A glutamate near the end of the target's final helix is the landmark of this site, accepting hydrogen bonds beside a patch of small and hydrophobic residues. The target is an acyl carrier protein from Actinomycetes, or possibly one domain of it, and the binder is a 126-residue nanobody, numbered sequentially along its chain. Every structure here is a model, and computation alone decides whether a mutation strengthens, weakens or preserves binding.

Target: MTEAEVRERVSALVLDAAPVKTPAADGSLDLGGDLGYDSLGREELAALLEDEFAGLRIPDGVFVPRTLGEVEALVLGLLEASA

Starting binder: QVQLVESGGGLVQAGDSLRLSCAASGRSRHLNMMAWFRQAPGKEREFVAAINLVSGSTYYADSVRGRFTISKDNAKNTVNLRMNSLKSEDTAIYYCAAAHVFIAPENFNTENFDYWGQGTQVTVSS

Predicted structure:
């Protein structure tokens, strides 16, 4: 799976699951302020991402992505670390 | 595997400035945090500064805040540490570190970084 494919799948999943719908993907979108995620929604998002990408495990407690772009970067980093 | 190479260390006088660089190479393309740590003789490795490579947010130990500046150069895939107003207590081996995850500021500990450079010596004469 290419980097572009990972980013597209992550972006689609995050925007689809978001409490606030936005028509355009933008890496600067804030999960809380722009997309409406709260702490429980972020935990649910982590589970959705783990289901979407085989072998992905998102660490508890030390992980604090703020924006859509940071979620994409995190998934890419974790997939690369497991490779 | 990621390889981190520090450069820019040397011998300087108290009050001088020095610029360290850390280049990340190898097959890894998705590093999200980079940091500088330092180790003085007989002491444990301690946090100096960190940068979130996506947002650009920077973080500093209290002992260096206002004197040191961490920055990134995306075109060169490098992270720099500009050290101003150097003091004898800044004498140490400076290590570059990197992680695939984002690390909260209260957790800038050695065990949370995945990759380490070999270090570069900085010596500040009084």

That glutamate, E80, takes hydrogen bonds from the side chain of S28 and the backbones of R29 and H30 in the binder's CDR1, while N32 bonds to the backbone of target A73. In CDR2, N52 and V54 meet target E70. CDR3 lays H100, V101 and F102 along the helix. Each mutant is compared with the template, the best design so far.

With S28T+H100L, the binder may well bind far less avidly. In the template, S28 bonds to target E80, and H100 bonds to the G77 backbone while resting against E80 and A81. The mutant has no reliable pose. Leucine cannot make histidine's side-chain hydrogen bond, a plausible but unisolated cause.

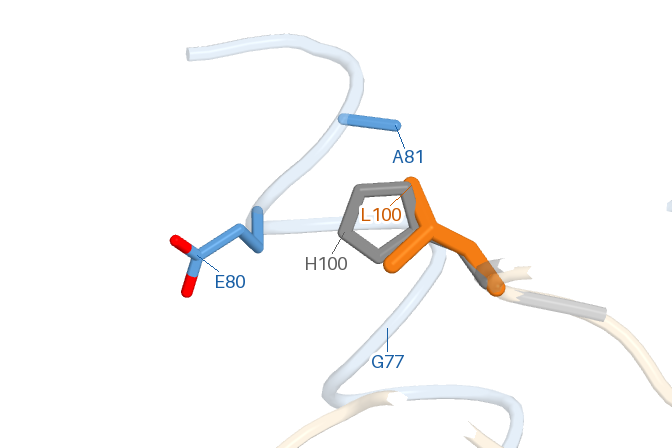
H100L beside target G77, E80 and A81, with the old side chain gray, the new one orange and target residues blue. In every panel, a dashed line is a polar contact in that particular model; the text counts only contacts that most of the models share.

With N52D+A104S, the binder is expected to bind much less tightly. N52 had bonded to target E70, and A104 in CDR3 only grazed V62. No convincing complex emerges. Aspartate would set a negative charge against E70, which suggests repulsion.

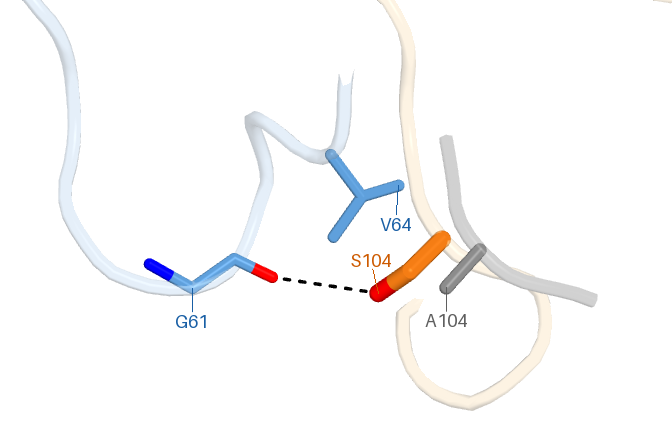
A104S near target G61 and V64.

The predicted effect of R29N+V101I on affinity is strongly beneficial, and this mutant becomes the template. N29 keeps the bond to target E80, which needs only the backbone. I101 touches L74, where valine reached both L74 and L78. Elsewhere, binder R27 gains contact with E80 and A83, and F102 with A73. The gain may come from this resettling of the loops.

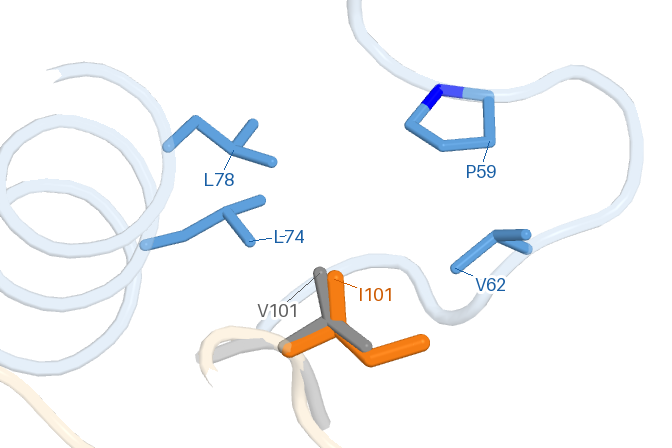
V101I among target P59, V62, L74 and L78.

For F102L+Y115R, the computed verdict is a severely impaired binder. F102 covered target F63, E70, A73 and L74, whereas leucine reaches P65 and E70. Position 115, in CDR3, loses its faint touch on A81. Binder V54 and I101 pick up A73 and L78, but R27 loses its contacts and N29 its bond to E80. Leucine may be a poor substitute for the broad ring.

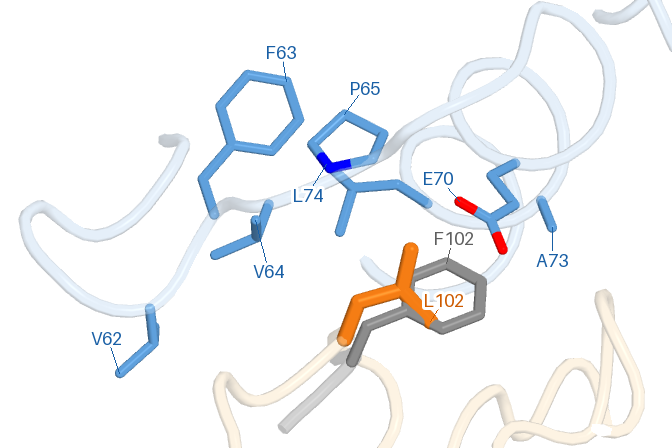
F102L amid target V62 to P65, E70, A73 and L74.

Set against the template, R27K+Y115S is predicted to be superior, and both mutations are kept. Like arginine, K27 lies against target E80, but it also bonds to the backbone of the terminal A83. S115 makes no lasting contact, where tyrosine brushed A81. The new bond is the likelier explanation.

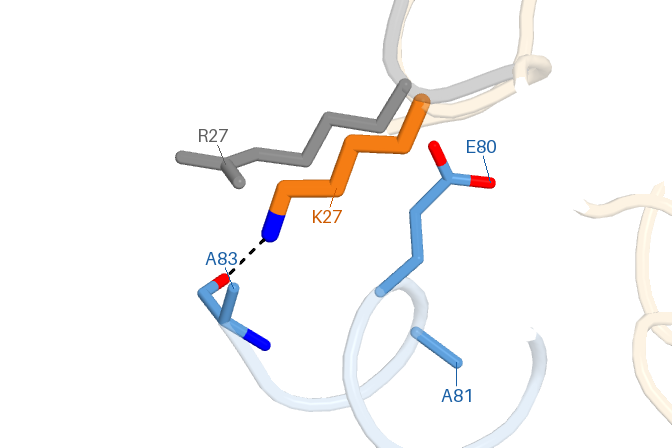
R27K beside target E80, A81 and A83.

With K27N+F102M, the binder may well lose much of its grip. The shorter, neutral N27 still touches target E80 but drops the bond to A83. M102 keeps F63 and E70 while giving up A73 and L74. Binder V54 gains A73, and N52 loses its bond to E70. Both mutations shed contacts, so either could be responsible.

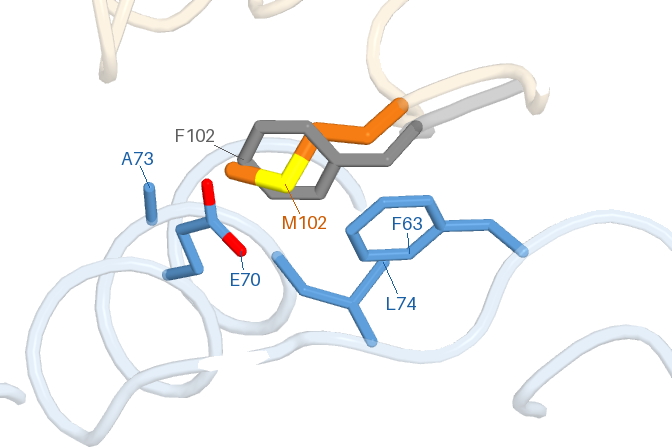
F102M beside target F63, E70, A73 and L74.

With H100Y+F102Y, binding is expected to be far weaker. In this template H100 bonds to target E80 and lies over G77 and A81, while F102 covers A73 and L74. The mutant cannot be placed with confidence. Both positions stay aromatic, so the trouble may be extra length or a hydroxyl on a nonpolar surface.

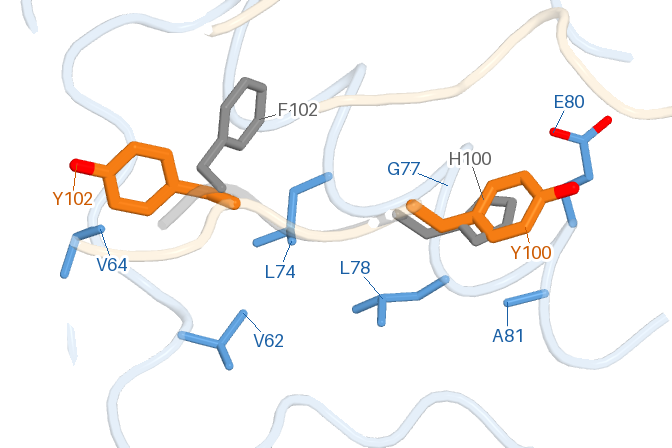
H100Y+F102Y near target V62, V64, L74, G77, L78, E80 and A81.

The modelled effect of S28K+L31N on affinity is highly detrimental. Both CDR1 residues only skim target E80 in the template, yet the mutant finds no dependable pose. Such light contacts do not explain the loss, and loop shape may be involved.

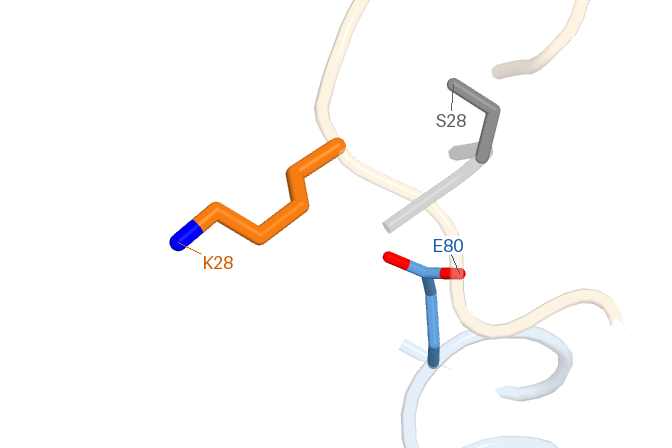
S28K near target E80, with the mutant laid onto the template's pose.

For K27R+I101K, the predicted verdict is a badly impaired binder. K27 had bonded to target A83, and I101 now sits among V62, L74 and L78. The mutant's placement is uncertain. Since earlier templates accommodated arginine at 27, suspicion falls on burying a charged lysine in that hydrophobic cluster.

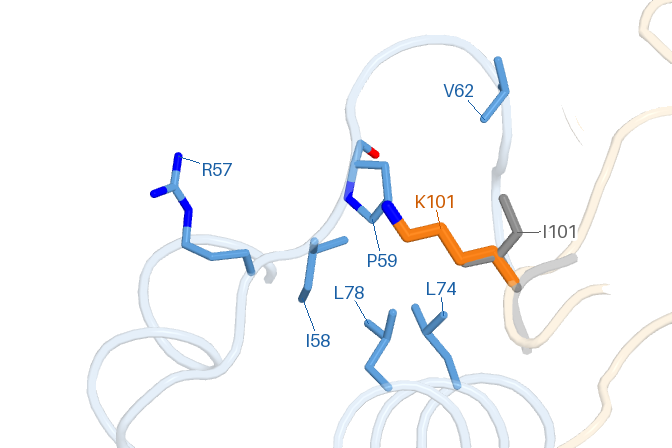
I101K near target P59, V62, L74 and L78, with the mutant laid onto the template's pose.

Compared with the template, A99T+N112S is computed to bind better, and the pair is carried forward. Neither new CDR3 residue holds a steady contact with the target. A99 had none either, and N112 only brushed V62. Binder F102, however, gains V64 and P65, which hints at an indirect adjustment of the loop.

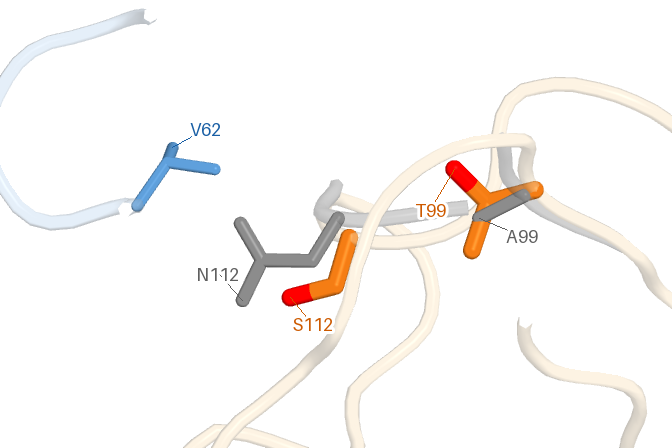
A99T+N112S near target V62.

With N29V+F102W, the binder may well hold the target far more weakly. N29 bonded to target E80 through its backbone, and F102 spanned V64, P65, E70, A73 and L74. No trustworthy pose results. Tryptophan may be too large here, or branched valine may disturb CDR1.

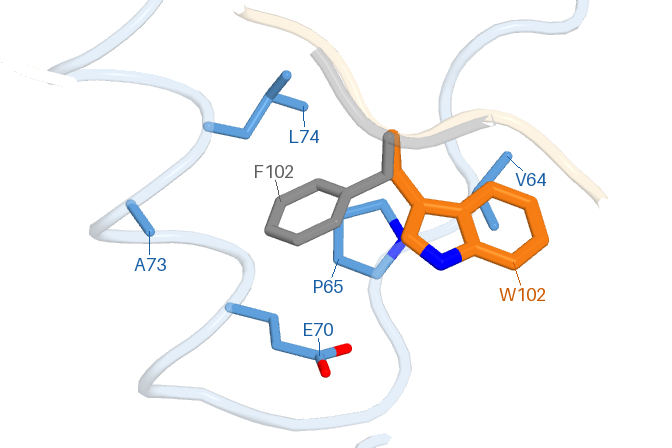
F102W near target V64, P65, E70, A73 and L74, with the mutant laid onto the template's pose.

With N29R+I101V, the binder is expected to bind about as tightly, and the template stands. R29 keeps the backbone bond to target E80 and adds a salt bridge with E3. V101 retains L74 and L78 but loses V62. These effects may offset each other. This mutant reverses a pair that earlier brought a large predicted gain, so that pair's value appears to depend on the surrounding sequence.

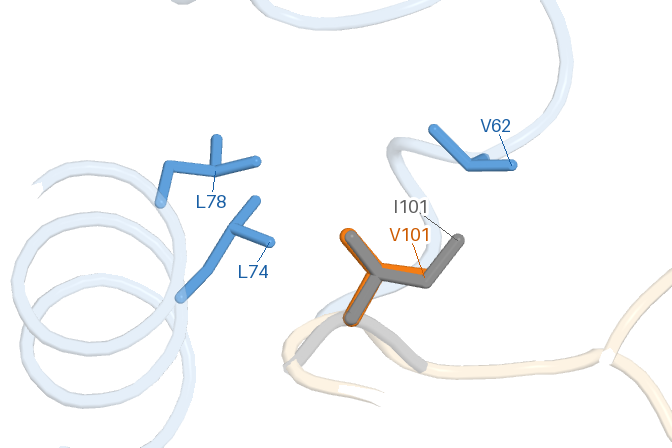
I101V beside target V62, L74 and L78.

The computed effect of N29P+N52V on affinity is sharply detrimental. The original residues bonded to target E80 and E70, respectively, and the mutant has no credible pose. Proline lacks a backbone NH and valine a polar side chain, so neither could donate the bond it inherits.

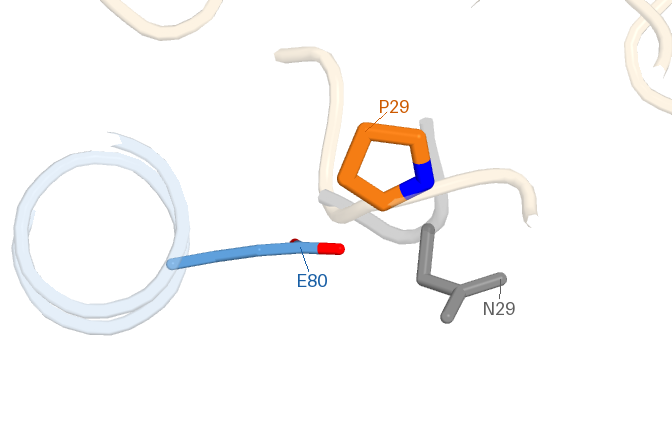
N29P beside target E80.

For N32Y+I101V, the modelled verdict is a greatly impaired binder. Y32 touches target A73 and L74 but forfeits asparagine's bond to the A73 backbone, and V101 again loses V62. Binder V54 gains A73, while N52 loses its bond to E70 and F102 loses P65 and E70. Valine was tolerated in the previous pairing with R29, so the bulky tyrosine probably displaces its neighbors.

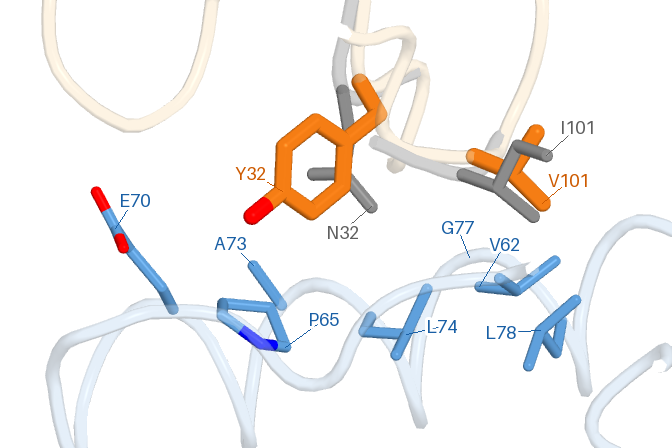
N32Y+I101V near target V62, P65, E70, A73, L74 and L78.

Against the template, H30A+F102G is predicted to be far inferior. H30 rested on target E3, L76 and E80, and F102 bridged the helix and the V64–P65 loop. The mutant has no well-defined pose, as might follow from stripping away both rings.

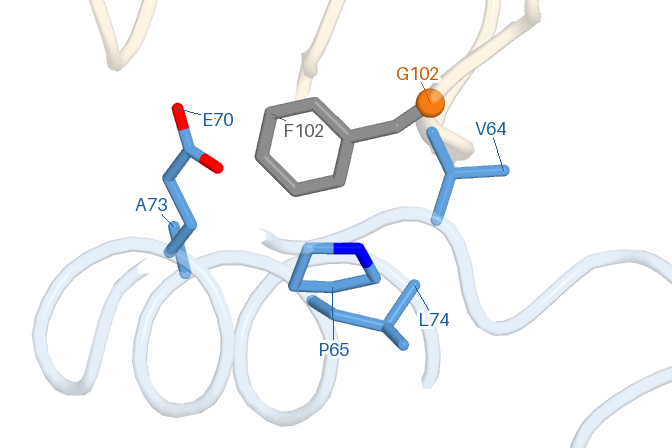
F102G near target V64, P65, E70, A73 and L74, with the mutant laid onto the template's pose.

With N32I+F102E, the binder may well bind much less avidly. N32 had bonded to target A73, with F102 lying alongside, and the mutant cannot be positioned reliably. Isoleucine cannot supply that bond, and glutamate would bring a like charge toward E70 on an otherwise nonpolar patch.

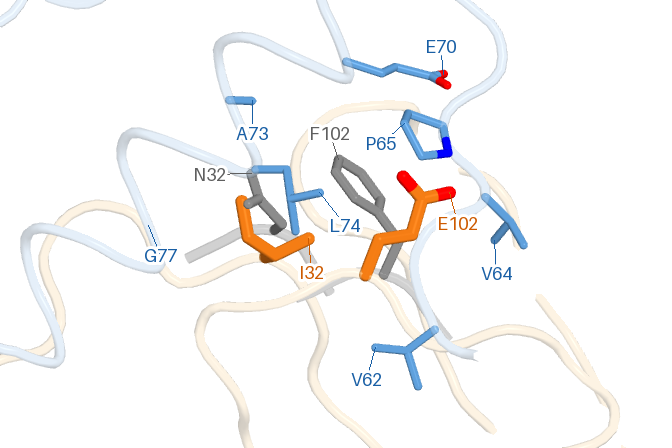
N32I+F102E near target V64, P65, E70, A73 and L74.

With S28F+F102L, the binder is expected to bind far less tightly. F28 skims target E80 just as serine did. L102 keeps P65 and E70 but loses V64, A73 and L74, while binder V54 gains A73. Leucine gave up A73 and L74 with a different partner mutation too, which points toward position 102.

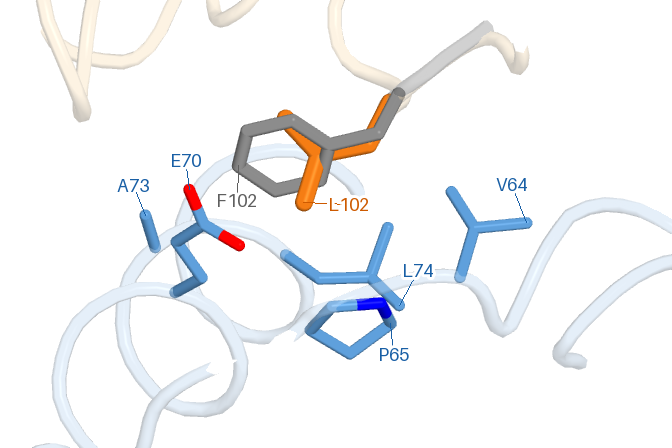
F102L beside target V64, P65, E70, A73 and L74.

The best design carries R27K+R29N+A99T+V101I+N112S+Y115S. It has a confidently modelled interface and is predicted to bind far better than the starting nanobody.

Final binder: QVQLVESGGGLVQAGDSLRLSCAASGKSNHLNMMAWFRQAPGKEREFVAAINLVSGSTYYADSVRGRFTISKDNAKNTVNLRMNSLKSEDTAIYYCAATHIFIAPENFNTESFDSWGQGTQVTVSS

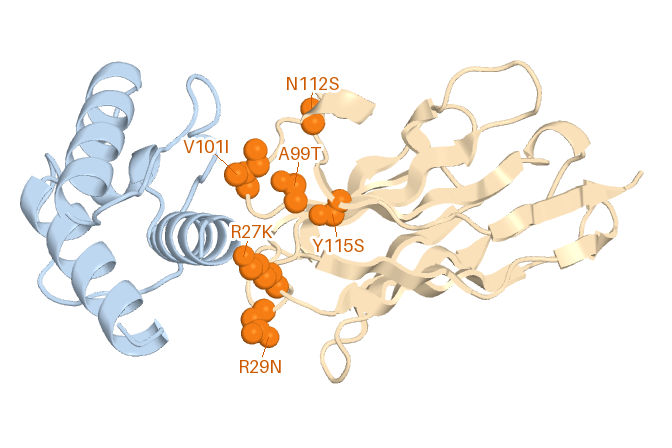
The final complex, with the target pale blue, the binder pale orange and side chains that differ from the start as orange spheres.

For this target, the predictions favor a hydrophobic center bordered by hydrogen-bond donors. The center is phenylalanine at binder position 102, spread over target V64, P65, E70, A73 and L74, with isoleucine or valine at 101 against L74 and L78. Every mutant that replaced F102 fared far worse, although each carried a second mutation.

Around target E80, the models favor histidines at binder positions 30 and 100, a free backbone NH at 29 (asparagine or arginine), and lysine at 27 reaching to A83. Asparagines at 32 and 52 suit the A73 backbone and E70, with V54 also resting on E70. Positions 99, 112 and 115 need no steady target contact. The predictions argue against charge in the hydrophobic center, acidic residues facing E70, proline at 29, bulk at 32, and replacing S28, where every mutant tried also did poorly.